# Fitting a minibinder to phage baseplate assembly protein V

The surface this binder covers has two parts: a helix near the target's N-terminus, where leucines alternate with charged side chains, and a neighboring patch of valine-rich strands. The target is phage baseplate assembly protein V from Oceanospirillales, possibly just one domain of it, and the binder is a helical minibinder of 64 residues.

Target sequence: MNQAYRLGELERRLNGMVMVGTILAVDHTSRKLRVQVGEIRTAWLAWPVEMGRNFRRWRPLREGQQVVLVSPSGDPAQAVIAGMLYSSALSAPSDNPDLDLVEFEDGARFQYDSAAHEYLSETGGSRITMDRDRILLSSNGSTLELDASGVKINGSSLTHNGTDVGDSHRHGGVASGSSNTDTPV

Starting binder: MSEELAEALSEDTIFTPEELELMYEIVKRTLRNQGLDNASPELIEAVVEVVVRVLDKEELERRR

All the structures and binding verdicts here come from computation, not measurement. Each design is compared with the parent, meaning the best design so far, and mutations always refer to the binder.

## Along the target's N-terminal helix

Problem 1. Do I14L and R62E make this a better or a worse binder in the prediction?

Solution. Neither; it stays comparable, and the parent is kept. In the binder's first loop, I14 rests on target M1 and Y5, whereas L14 makes a backbone hydrogen bond to target R6. In helix 3, R62 has no steady partner and E62 only grazes target R13. Binder T30 also loses its hydrogen bond to target N15. These changes may be minor, or may cancel.

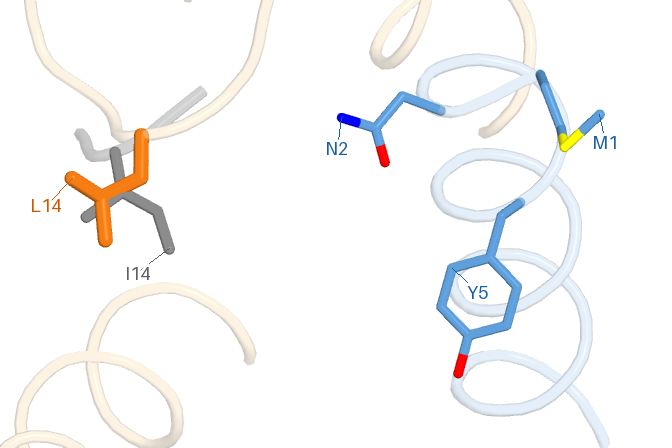
I14L is shown near target M1, N2 and Y5, with the old side chain gray, the new one orange and the target's residues blue. Dashes in these pictures mark polar contacts in a single prediction; the text goes by what most predictions agree on, which may be fewer bonds.

Problem 2. Is predicted binding increased, decreased or unchanged by L22F and V51A?

Solution. Increased, and this design becomes the parent. In binder helix 2, L22 touches target L7, while the larger F22 lies against both L7 and E11. In helix 3, V51 presses on target L14 and V70, while A51 just brushes those two and M17. The ring may cover more of the target helix, and the alanine may let the binder settle closer, but their contributions cannot be separated.

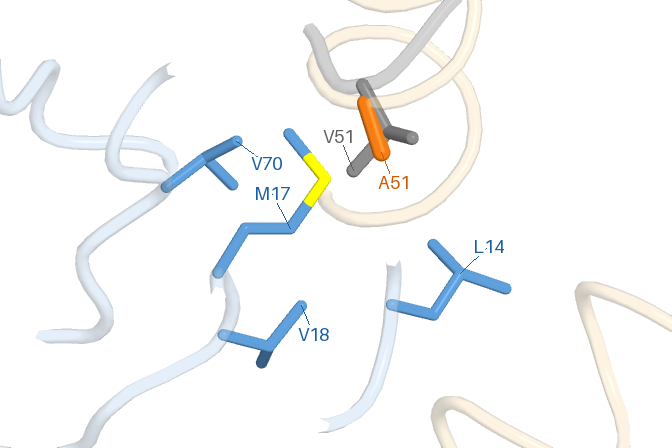
V51A is shown with target L14, M17, V18 and V70.

Problem 3. Which label fits the predicted effect of I14K and F22R: beneficial, detrimental or neutral?

Solution. Detrimental. Binder I14, which in this parent only skims target R6, becomes a lysine with a backbone hydrogen bond to it. R22 keeps the contact with target L7 and forms a salt bridge with E11, but binder M23 loses its hold on target L10. An exposed salt bridge probably repays little of the nonpolar packing given up.

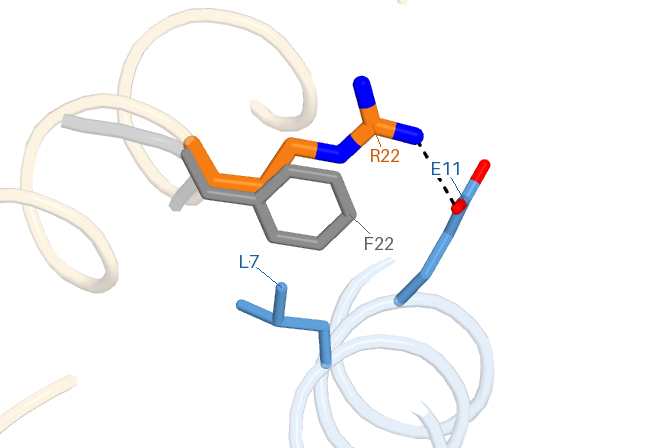
F22R is shown with target L7 and E11.

## The facing sides of binder helices 2 and 3

Problem 4. Would E21Q, I26V, N33E and V54I be a gain or a loss for predicted binding?

Solution. A gain, and all four pass into the new parent. Binder positions 21 and 33 have no steady target contact before or after. V26 keeps the contacts of I26 with target E11 and L14. I54 retains those of V54 with target M17 and P72 and also reaches V70. Its extra carbon plausibly fills a nonpolar gap, though it is not tested alone.

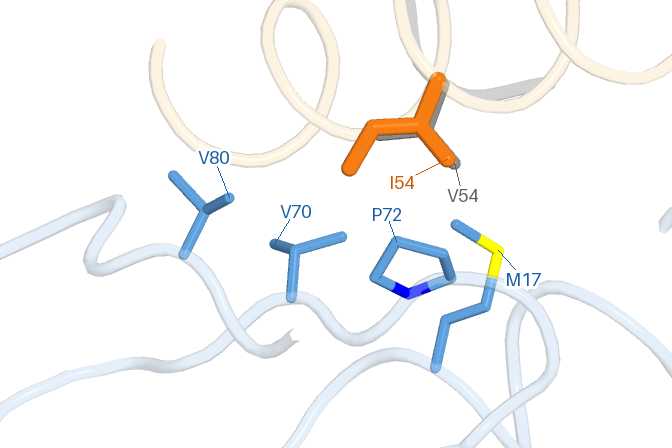
V54I is shown with target M17, V70, P72 and V80.

Problem 5. With F22K, A46V, V50L and E58L, is modelled binding tightened or loosened?

Solution. Greatly loosened, by the look of it. No reliable complex is predicted, so only the parent's contacts can guide us. Binder F22 covers target L7 and E11, A46 grazes A82, and V50 sits on V70, V80 and A82. Binder E58 makes a salt bridge with target R13 and hydrogen bonds to the side chain and backbone of S73. Leucine can make none of those polar bonds, and larger residues at 46 and 50 may crowd the strands.

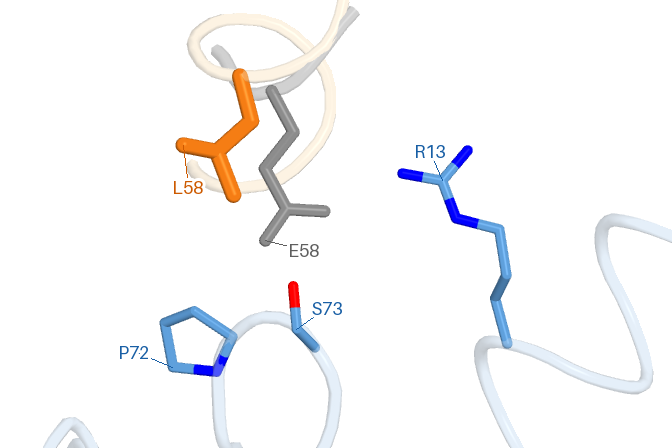
E58L, with the variant laid onto the parent's pose, is shown near target R13, P72 and S73.

Problem 6. Can you judge whether F22S, V26Y, Q34L and L43P give a better or a worse predicted binder?

Solution. A far worse binder, with no trustworthy placement on the target. In the parent, binder F22 and V26 cover target L7, E11 and L14; serine offers less surface, while tyrosine may not fit. Binder Q34 hydrogen-bonds to the backbone of target V18 and V20, which a leucine side chain cannot do. Binder L43 leans on target L85, and proline there could distort helix 3.

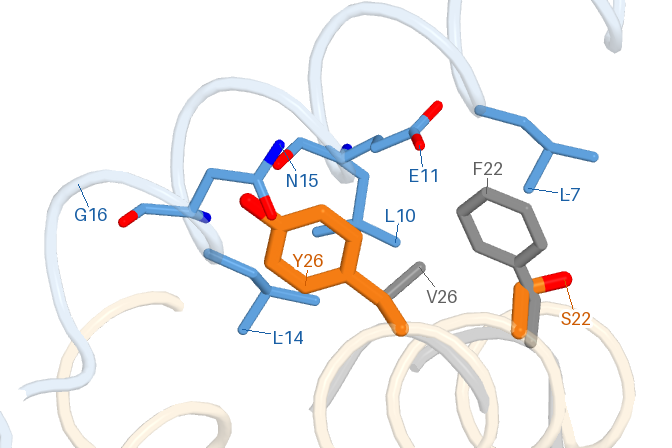
V26Y and F22S, superimposed on the parent's pose, are shown with target L7, L10, E11, L14, N15 and G16.

Problem 7. How would you classify predicted binding after V27I, L31K, A46L and L55E: increased, decreased or unchanged?

Solution. Sharply decreased, and the binder's position is uncertain. In the parent, binder L31 sits on target V18 and V68, and L55 on R13, L14 and M17. Both become charged, which would be costly if they stayed buried. Binder V27 lightly touches target L14 and V18, as A46 does A82, so added bulk at either could contribute.

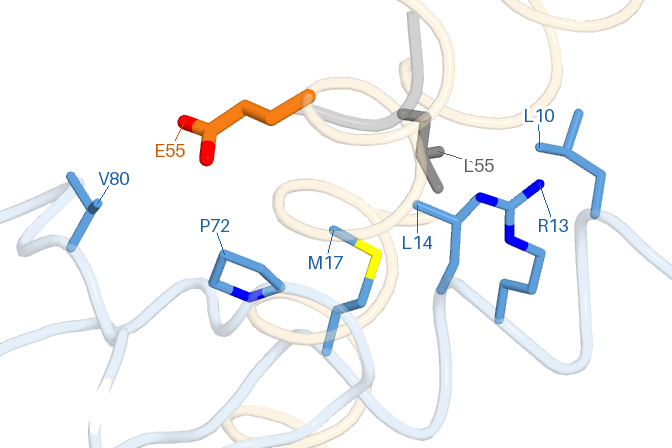
L55E, placed in the parent's pose, is shown with target L10, R13, L14, M17, P72 and V80.

Problem 8. Are M23P, R29H, I54L and L55Y predicted to be beneficial, detrimental or neutral?

Solution. Strongly detrimental, leaving no dependable model of the complex. Proline replaces binder M23, which covers target L10 and L14, and probably disrupts helix 2. Histidine, shorter and mostly uncharged, is unlikely to keep the salt bridge from binder R29 to target E11. The mutations at 54 and 55 reshape two side chains that meet target M17. Any of these could be responsible.

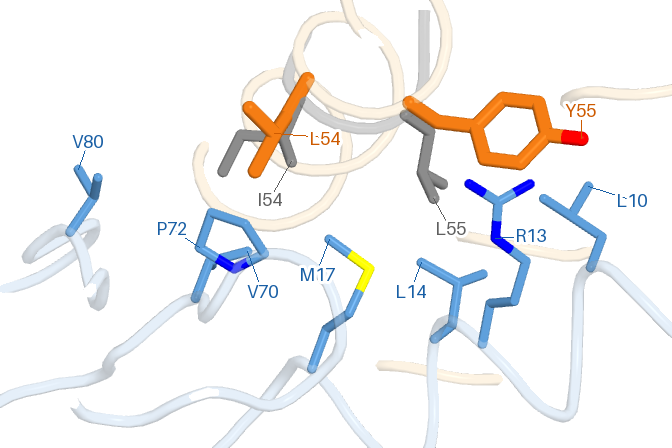
L55Y and I54L, overlaid on the parent's pose, are shown with target L10, R13, L14, M17, V70, P72 and V80.

## Across the target's strands and helix

Problem 9. Would L31F and L36R be a predicted gain or loss?

Solution. A loss. Binder L31 touches target V18 and V68, but F31 keeps only V68. In the loop after helix 2, R36 preserves the contact of L36 with target L85 and adds hydrogen bonds to Q66 and the backbone of Y86. Elsewhere, binder E19 picks up target L10 as M23 loses it, and binder T30 parts from target N15 and V18. Helix 2 seems to shift, at a cost the new bonds do not cover.

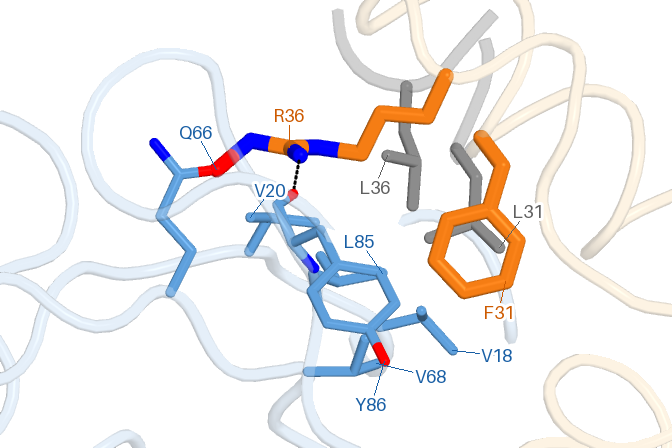
L36R and L31F are shown with target V18, V20, Q66, V68, L85 and Y86.

Problem 10. Do M23F, L31F, Q34L and E58G tighten or loosen binding in the model?

Solution. They appear to loosen it greatly, and no convincing pose emerges. The design removes the binder side chains that hydrogen-bond to the target backbone: Q34 at V18 and V20, and E58 at S73. The salt bridge from E58 to target R13 goes too. Meanwhile, rigid rings replace binder M23 and L31, over target L10 and L14 and over V18 and V68 respectively. Lost anchoring and poor fit are both plausible.

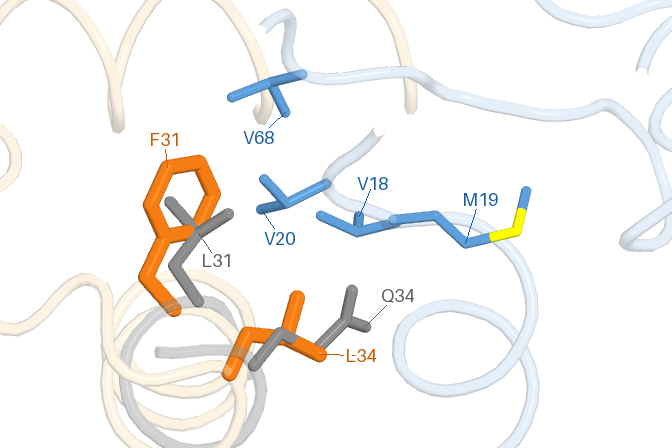
Q34L and L31F, set into the parent's pose, are shown with target V18, M19, V20 and V68.

Problem 11. Is the binder expected to be better or worse with V27Y, R29N, L31G and L55F?

Solution. Much worse, and it cannot be placed with confidence. Glycine removes the side chain that binder L31 lays on target V18 and V68, and asparagine cannot replace the salt bridge from binder R29 to target E11. Binder V27 and L55 both border target L14, where two new rings may find too little room.

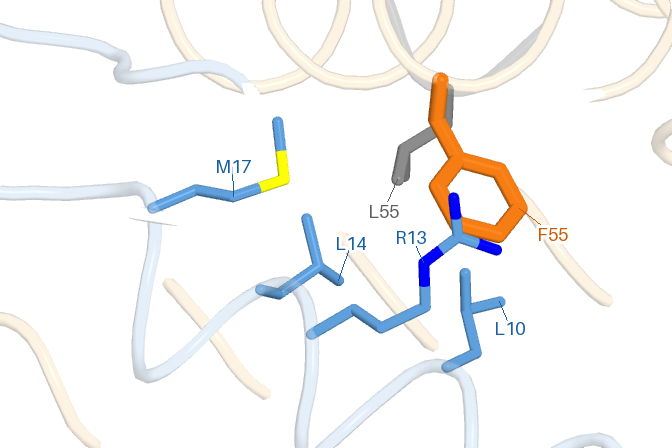
L55F, mapped onto the parent's pose, is shown with target L10, R13, L14 and M17.

Problem 12. Do M23F and L55E leave predicted binding increased, decreased or unchanged?

Solution. Markedly decreased. Binder F23 touches target L10 and L14, just as M23 does. E55 keeps target M17 and forms a salt bridge with R13, but lacks the contact of L55 with target L14. Binder E58 loses its own bridge to R13, and binder I54 comes off target V70. The glutamate appears merely to take over an existing charge pair while sacrificing packing, although F23 may share the blame.

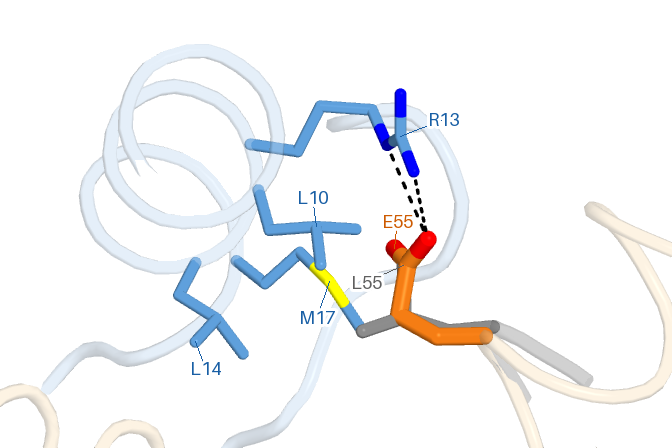
L55E is shown with target L10, R13, L14 and M17.

## Around target V18 and the rim

Problem 13. What label suits T30I, P41E, V47T and R62A in the prediction: beneficial, detrimental or neutral?

Solution. Neutral, so the parent stays. Binder I30 trades the hydrogen bond from T30 to target N15 for packing on L14, N15 and V18. T47, shaped like valine, still meets target V18 and V68. A62 removes a positive charge near target R13, and binder position 41 makes no steady contact either way. Binder E19 gains target L10 and L43 gains V68, while L31 loses V18. The exchanges seem to balance.

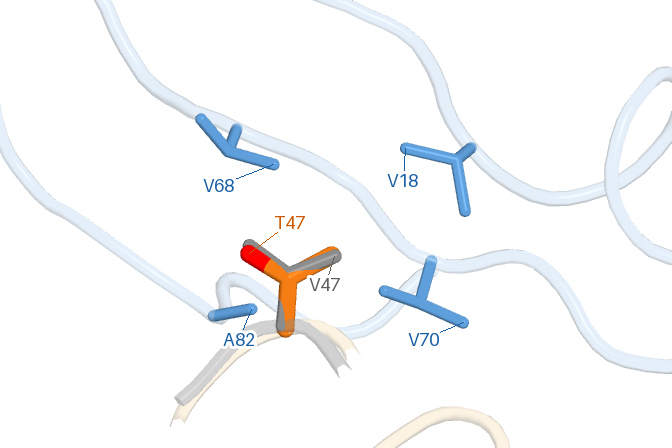
V47T is shown with target V18, V68, V70 and A82.

Problem 14. Would D12E and I44V be a gain or a loss for computed binding?

Solution. Neither one, and they are not carried forward. Binder position 12, in helix 1, and position 44, in helix 3, have no steady target contact with either residue. Conservative mutations away from the interface would be expected to matter little.

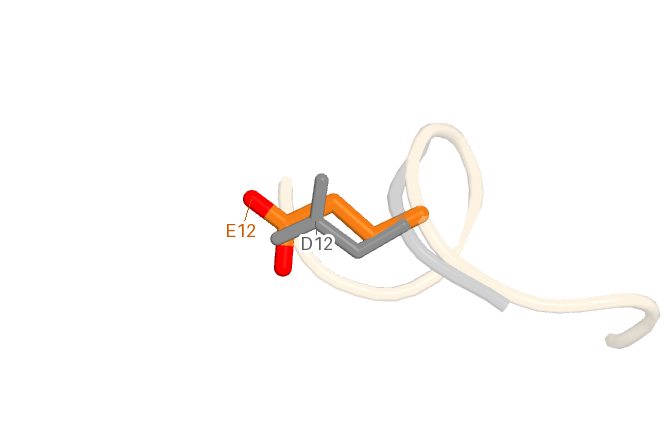
D12E is shown with no target residue close enough to draw.

Problem 15. With F22Y and L36Y, is predicted binding tightened or loosened?

Solution. Loosened, by the look of it. Binder Y22 keeps target L7 and E11 and adds a hydrogen bond to E11. Y36 keeps target L85, reaches V20 and hydrogen-bonds to Q66, while binder V47 gains target A82. However, binder L31 loses target V18, and binder Q34 loses both M19 and its hydrogen bond to the V18 backbone. The larger loop residue may displace its neighbors, but the two tyrosines are only tested together.

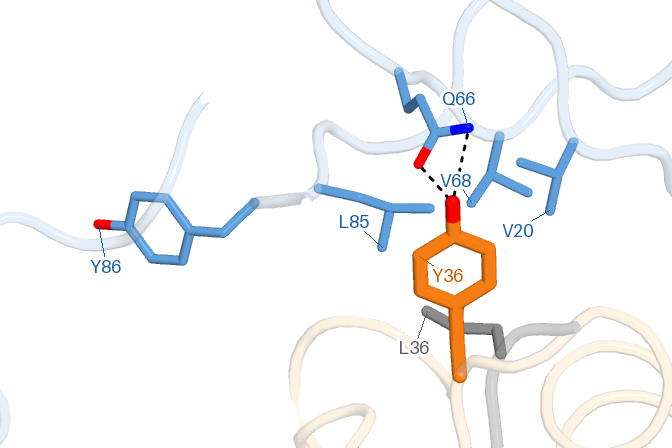
L36Y is shown with target V20, Q66, V68, L85 and Y86.

## The whole interface

The best design is the one from Problem 4, carrying E21Q, L22F, I26V, N33E, V51A and V54I. It is predicted to bind far better than the starting binder, with a confidently modelled interface.

Final binder: MSEELAEALSEDTIFTPEELQFMYEVVKRTLREQGLDNASPELIEAVVEVAVRILDKEELERRR

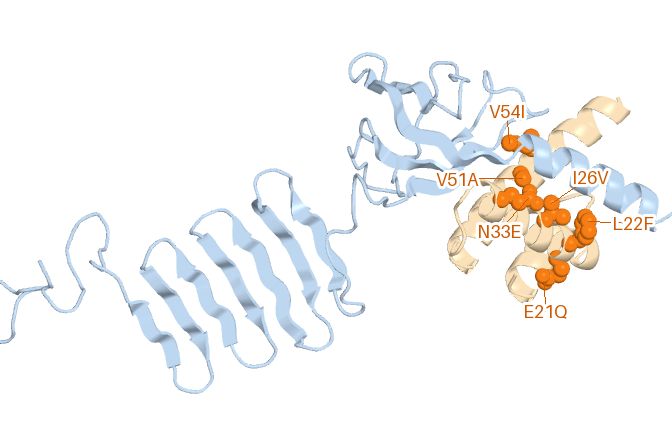
The final complex is shown with the target pale blue, the binder pale orange and the side chains that differ from the start as orange spheres.

The predictions favor a closely fitted nonpolar center. Binder F22, M23, V26 and L55 cover the target helix around L7, L10 and L14. Aliphatic side chains at binder 31, 36, 43, 47, 50 and 54 meet target V18, V68, V70, V80 and L85, with a small alanine accommodated at 51.

Around that center, the favored design keeps polar side chains with specific partners. Binder Q34 bonds to the backbone of target V18 and V20, E58 to R13 and S73, R29 to E11, and E19 to R6. There appears to be some latitude at binder 30, 47 and 62, and at 12, 41 and 44, which lack steady contacts.

Because mutations always come in groups, the warnings are inferences. The predictions disfavor designs with charge or aromatic bulk at binder 31, 36 or 55, polar replacements for F22, proline inside the binding helices, or loss of Q34 or E58. A new hydrogen bond or salt bridge seems a poor bargain when it disturbs the packing beside it.